Nanobody mutations at the surface of a bacterial acyl carrier protein

A phenylalanine on a helix of the target, a bacterial acyl carrier protein, is the landmark of this site, and the starting nanobody gathers loop and framework side chains around its ring. All structures and binding effects here are model predictions, so experiments could show something different.

Target sequence: MSQDVLAKLIDVASQHFKVDRTTLTPETDFFKELGINSFQALSLLSEIEKKFSIEIPDYELQGVNTFNQLAEVISSRIG

Starting nanobody, numbered sequentially rather than by an antibody scheme: EVQLVESGGGLVQPGGSLTLSCAASGSTSSIGPMAWYRQAPGKKRELVAGIDTGLSAYYMDSVKGRFTISRDNAKNSVYLQMNSLRAEDTAVYYCAADNILRRGFLGVYWGQGTLVTVSS

Here is the predicted structure of the unmutated complex.
Amino acid sequence: MSQDVLAKLIDVASQHFKVDRTTLTPETDFFKELGINSFQALSLLSEIEKKFSIEIPDYELQGVNTFNQLAEVISSRIG
Amino acid sequence: EVQLVESGGGLVQPGGSLTLSCAASGSTSSIGPMAWYRQAPGKKRELVAGIDTGLSAYYMDSVKGRFTISRDNAKNSVYLQMNSLRAEDTAVYYCAADNILRRGFLGVYWGQGTLVTVSS
């Protein structure tokens, strides 16, 4: 997994949710710790797909709750 | 489980109006915010309007002032009043509901969609 992908993901999420990036770790849970709802998650996903020029199929997002997990999915789609 | 059923789509002339309805059934106590999304041919599905259980509403910029989302919590229903319709509003409109017990990237319940065509 590229550390560059994780760093870019944290930057995107920090700006998208207007959260201080220094409070975000690879293990931060989007839903339990940041308190976002599923619509906010879809909004972030749309921005990620645009930023990385990828399409993530739904089945790869099952159980994805942390930055680390999402970065792994993004990395597998970039190639 | 929750099921969402949309109705009210159809063909309308530019400048016309339509009201979309969506009724939820099943395990409706798990429903949080509700929303309308739409998908035009060749485009990605996009958020149109949303409303929380406290009836606070939000809209995408292109529909502000033209569309009004409302919600009847007792009937587990959400509505979209669409006024001053434009050809660019042509799309399949989807009802969506947040599952407060299983929030996640796949934590949205989706309806089957209702087609709105705005054509002269």

That ring, target F39, is surrounded by binder P33 and A35 in CDR1, framework Y37, and A96, D98 and V108 in CDR3. Next to it, target S38 hydrogen-bonds with binder D98 and the backbone of G104 and G107. Binder F105, also in CDR3, occupies a hydrophobic pocket lined by target F30, F31, A41, L45, L61, V64 and L70, while binder L106 lies against target D58, L61 and Q62.

Candidate 1. R103L/F105V/G107I sends computed binding sharply down from the start. No reliable complex emerges, so the new contacts are unknown. Valine probably fills too little of the target pocket, and isoleucine may crowd the spot where the glycine backbone bonds to target S38.

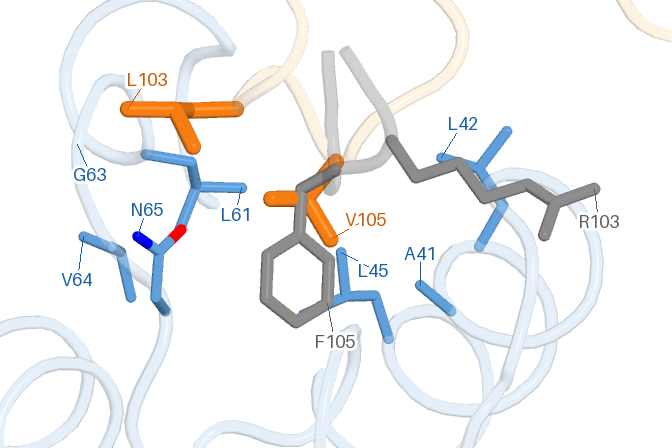
F105V and R103L with target A41, L45, L61 and V64, showing old side chains in gray, new ones in orange and target residues in blue. In every panel, a dashed line is a polar contact in that particular model; the discussion ignores those that don't recur across predictions.

Candidate 2. A96V/D98N/L106W is computed to be highly unfavorable, and the binder's placement becomes uncertain. The mutations add bulk beside target F39, neutralize the aspartate that bonds to target S38, and replace the leucine on target L61 with a large ring. Any of these could be responsible.

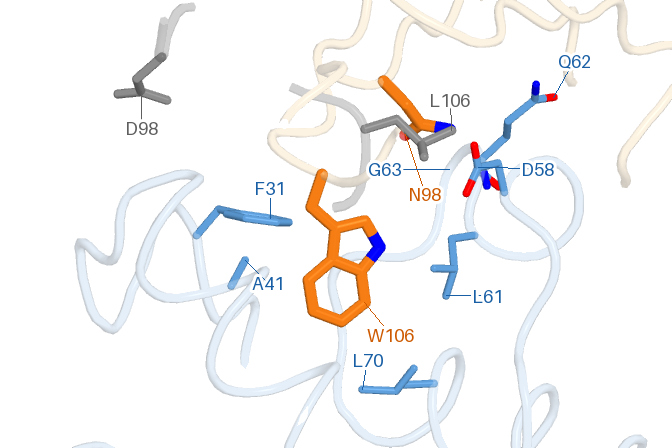
L106W and D98N with target F31, D58, L61 and Q62.

Candidate 3. With P33E/G104S, computed binding goes up, and this becomes the running best. Binder E33 takes over the proline's contact with target F39, while S104 keeps the backbone bond to target S38 and adds contact with target F31. Binder D98 now touches target N37, although G107 loses its bond to target S38. The extra packing may help, but neither mutation is tested alone.

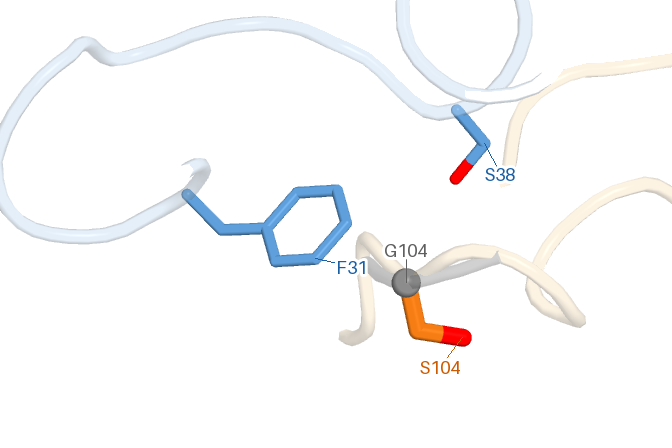
G104S with target F31 and S38.

Candidate 4. For E33L/A96W, computed binding goes far down. Both original residues rest against target F39, and the variant has no dependable pose. Tryptophan in place of alanine plausibly takes up the space that the target ring needs.

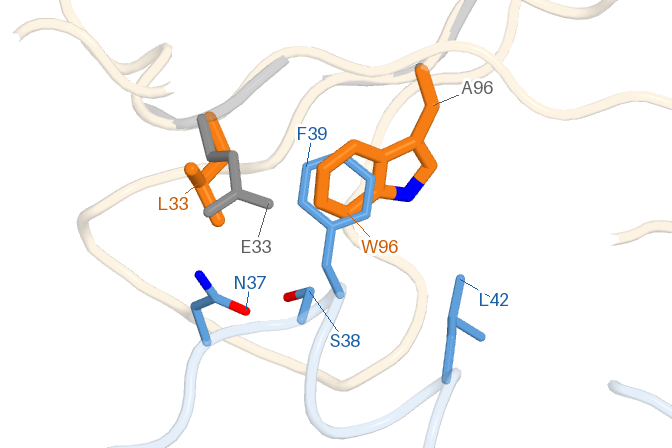
E33L and A96W laid onto the earlier pose, with target N37, S38, F39 and L42.

Candidate 5. R102Q leaves computed binding about level and is not kept. Arginine and glutamine alike only graze target S38 from this CDR3 position, suggesting that the charge matters little. Binder G107 regains its backbone bond to that serine without evident benefit.

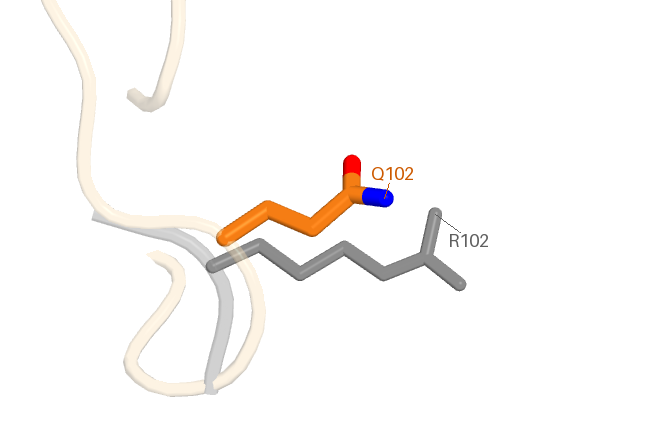
R102Q, with no target residue near enough to draw.

Candidate 6. S104W/F105L is computed to be strongly unfavorable. The binder shifts, and W104 enters the pocket formerly held by F105, hydrogen-bonding to the backbone of target L61 and V64. Binder L105 ends up against target L42 and D58. Position 104 loses its bond to target S38, and binder D98 and R103 leave target N37, so refilling the pocket apparently cannot make up for displacing the loop.

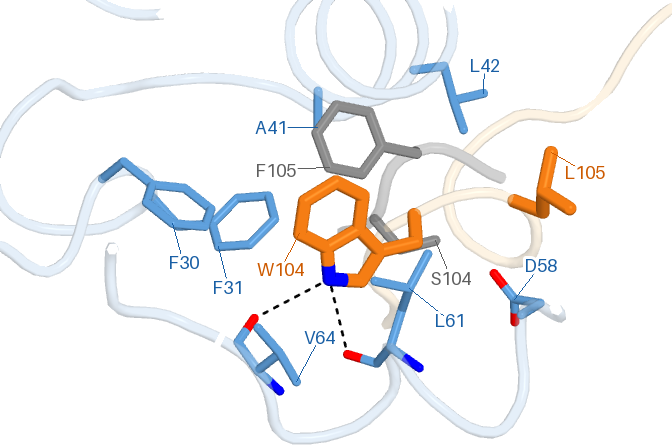
S104W and F105L with target F30, F31, D58 and L61, the old binder laid onto the new pose.

Candidate 7. R103P is computed to be favorable and joins the running best. In CDR3, the arginine touches target F31 and N37, whereas the proline retains only F31, so contacts do not explain the gain. Proline restricts the backbone and may steady the loop in a shape that suits the pocket.

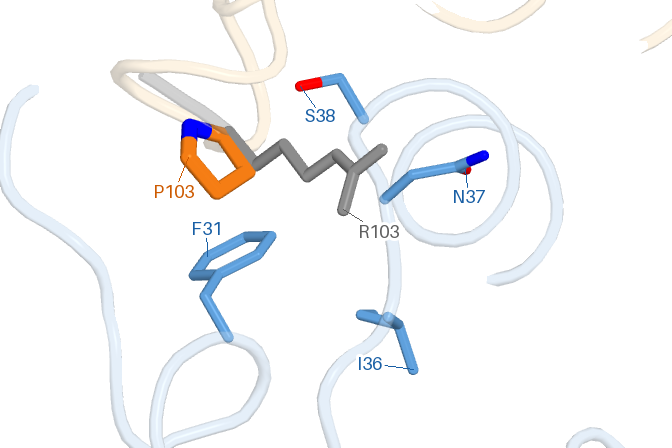
R103P with target F31, I36, N37 and S38.

Candidate 8. P103A/S104Y/F105K takes computed binding steeply down, leaving no trustworthy pose. Burying a charged lysine in the target's hydrophobic pocket would be costly. Losing the proline and placing a large tyrosine near target F31 and S38 may add to the penalty.

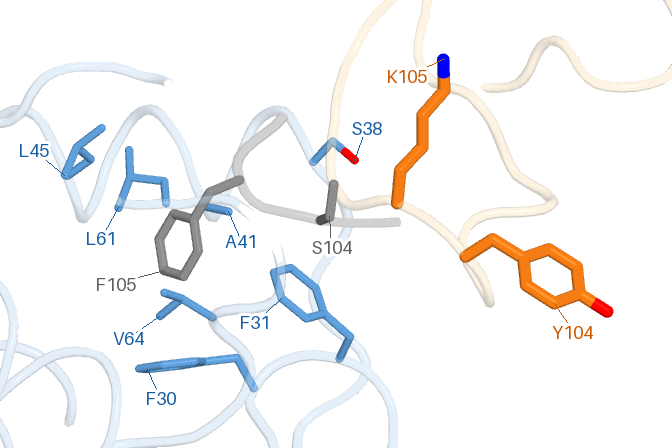
F105K and S104Y laid onto the earlier pose, with target F30, F31, S38 and L61.

Candidate 9. Under F105I/L106Y/V108Y, computed binding goes down heavily, and the binding geometry is unresolved. Isoleucine is hydrophobic but lacks phenylalanine's reach and flat face. The tyrosines may also be too large for the places that leucine and valine occupy by target L61 and F39.

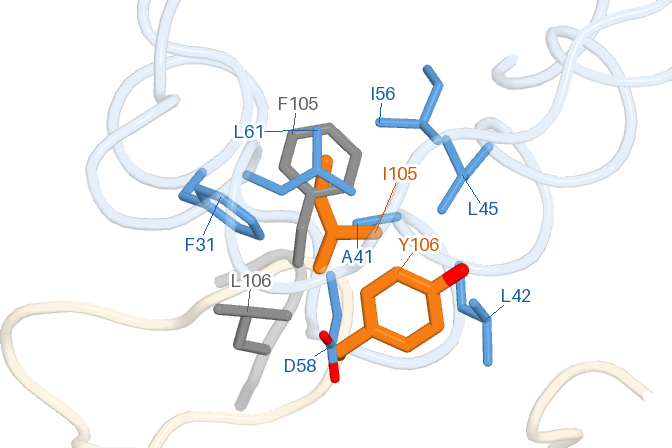
F105I and L106Y with target F31, L45, D58 and L61.

Candidate 10. A35M/A96V is computed to be very unfavorable. Both alanines contact target F39, and their replacements yield no convincing complex. Small side chains here probably leave a hollow for the ring, which larger ones would fill.

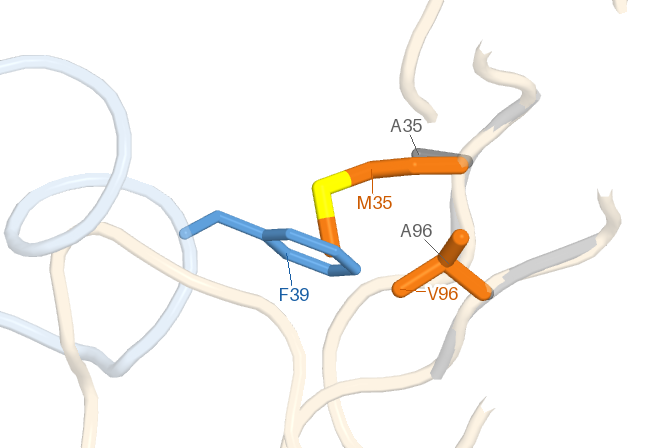
A35M and A96V laid onto the earlier pose, with target F39.

Candidate 11. D98M/V108Y drives computed binding far down, with no clear docking arrangement. Methionine cannot reproduce the aspartate's hydrogen bonds to target S38, and tyrosine may not fit where valine meets target S38, F39 and L42.

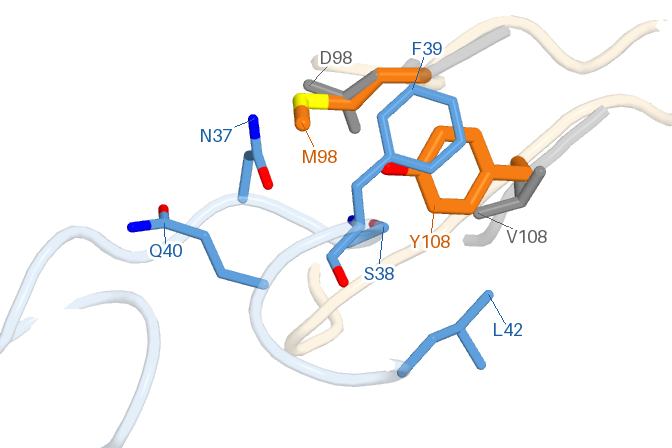
D98M and V108Y laid onto the earlier pose, with target N37, S38, F39 and L42.

Candidate 12. The pair F105N/L106H is computed to be severely unfavorable. New contacts cannot be assigned reliably, but both mutations make hydrophobic residues more polar. The target pocket and its edge at L61 likely offer such groups little in return for shedding water.

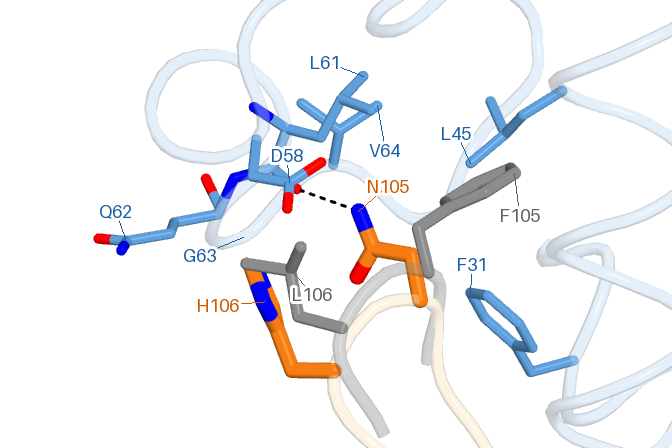
F105N and L106H with target F31, D58, L61 and V64.

Candidate 13. D52S/I100P/R102Q brings computed binding up, and all three mutations carry forward. Binder positions 52 in CDR2 and 100 in CDR3 have no lasting target contact before or after, and 102 still only brushes target S38. Binder D98 even loses its contact with target N37 and its bond to the S38 backbone, and binder F105 leaves target L45. Contacts thus do not explain the result. Since R102Q alone is about neutral in candidate 5, loop stiffening by P100 or removal of the D52 charge may contribute.

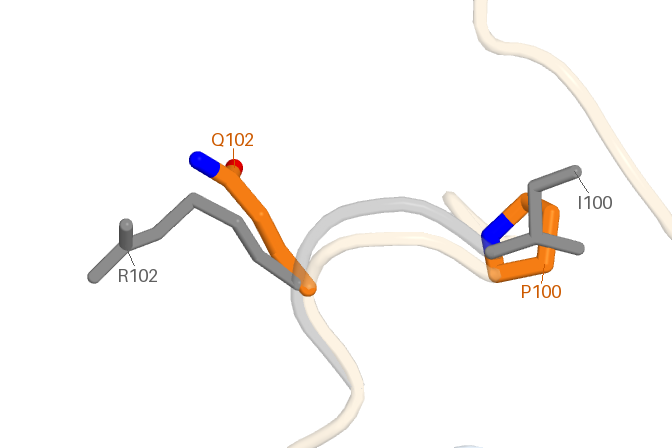
R102Q and I100P, with no target residue near enough to draw.

Candidate 14. With F105H/L106Y/V108L, computed binding goes sharply down. Binder H105 stays in the pocket and bonds to the backbone of target V64, but gives up target A41 and L70. Binder Y106 retains only target Q62, L108 adds target L42, and E33 loses a hydrogen bond that the running best makes to target N37. Poorer packing in and around the pocket seems to outweigh the additions.

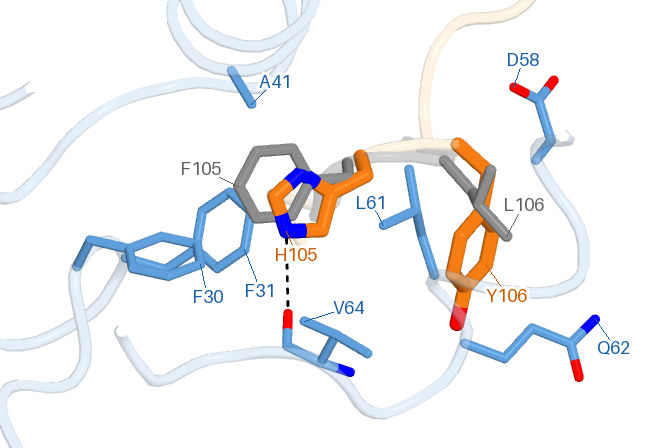
F105H and L106Y with target F30, F31, L61, Q62 and V64.

Candidate 15. P103L/F105Y/L106K is computed to be highly unfavorable and gives no settled pose. Tyrosine preserves the ring but would bring a hydroxyl into a nonpolar pocket. The candidate also gives up the proline on target F31 and N37 and the leucine on target L61, so the cause cannot be singled out.

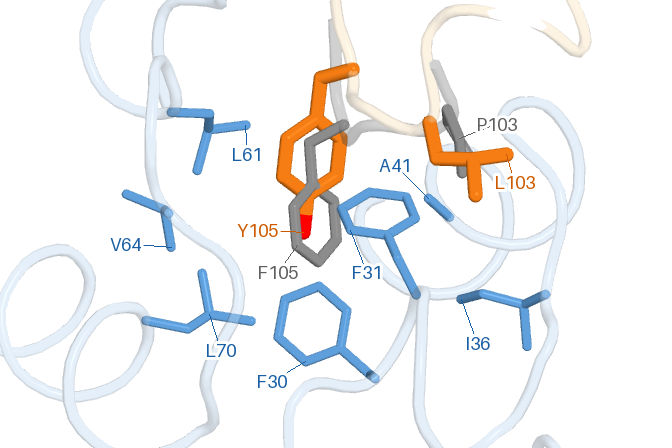
F105Y and P103L with target F30, F31, V64 and L70.

Candidate 16. After E33L/P103G/G107E, computed binding is far down and the binder cannot be placed with confidence. Leucine cannot make the glutamate's hydrogen bond to target N37, glycine may loosen CDR3, and a side chain at 107 may crowd target S38, as suspected in candidate 1.

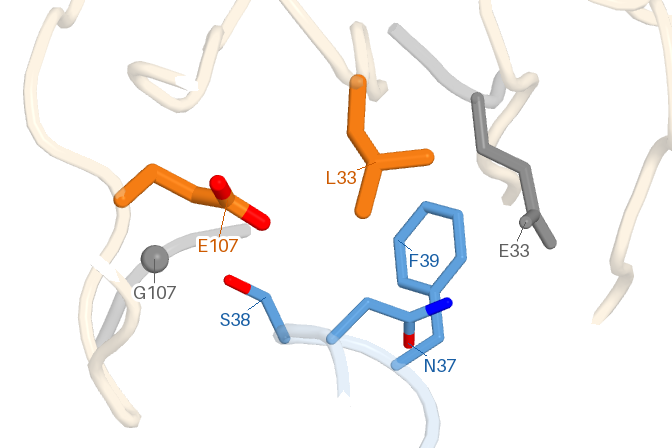
E33L and G107E with target N37, S38 and F39.

Candidate 17. D98E/V108I is computed to be strongly unfavorable. Both positions keep their contacts, with E98 adding target N37 and I108 adding target L42. Binder K44 also gains a salt bridge to target E49, and F105 reaches target L45. These contacts do not account for the drop, though the larger side chains may strain the fit around target F39.

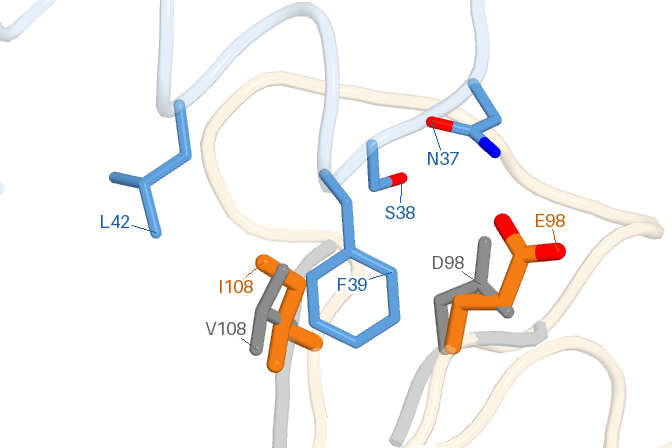
V108I and D98E with target N37, S38, F39 and L42.

Candidate 18. L106G sends computed binding steeply down. Glycine loses the leucine's hold on target D58, L61 and Q62, and added contacts from binder F105 to target L45 and binder V108 to target L42 do not compensate. This single mutation isolates the leucine's value, which probably comes from covering the pocket's edge and keeping the loop less flexible.

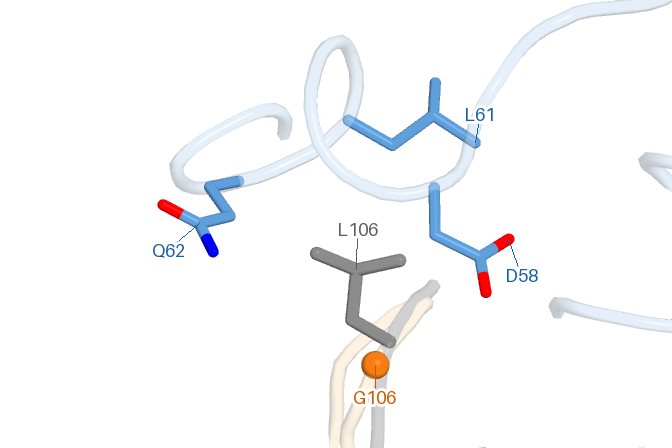
L106G with target D58, L61 and Q62.

The overall best is candidate 13, which carries P33E/D52S/I100P/R102Q/R103P/G104S. Its computed binding is far above the start's, and its interface is predicted with confidence.

Final sequence: EVQLVESGGGLVQPGGSLTLSCAASGSTSSIGEMAWYRQAPGKKRELVAGISTGLSAYYMDSVKGRFTISRDNAKNSVYLQMNSLRAEDTAVYYCAADNPLQPSFLGVYWGQGTLVTVSS

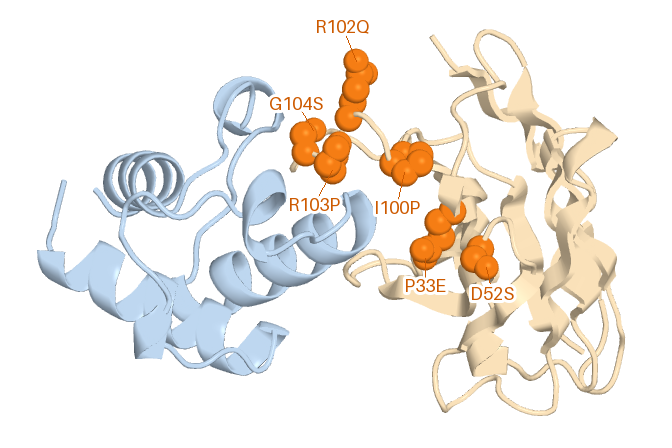
The whole final complex, with the target pale blue, the binder pale orange and side chains that differ from the start as orange spheres.

Against this target, the predictions favor a binder that fills the hydrophobic pocket and leaves room for target F39. Binder F105 supplies the ring for the pocket, and L106 covers its edge. Every candidate that replaces F105 fares much worse, although none changes it alone. Around target F39, the favored binder residues are small A35 and A96, compact D98 and V108, and aromatic Y37, with W110 on nearby target L42.

Polar groups suit the stretch in between, where binder E33 bonds to target N37 and the S104 backbone bonds to target S38. Proline is favored at binder position 103, and possibly at 100. The predictions argue against smaller or polar replacements at binder positions 105 and 106, large rings at 104, and extra bulk at 35, 96, 98, 107 or 108, even when it adds contacts. Most of these cautions rest on combined mutations.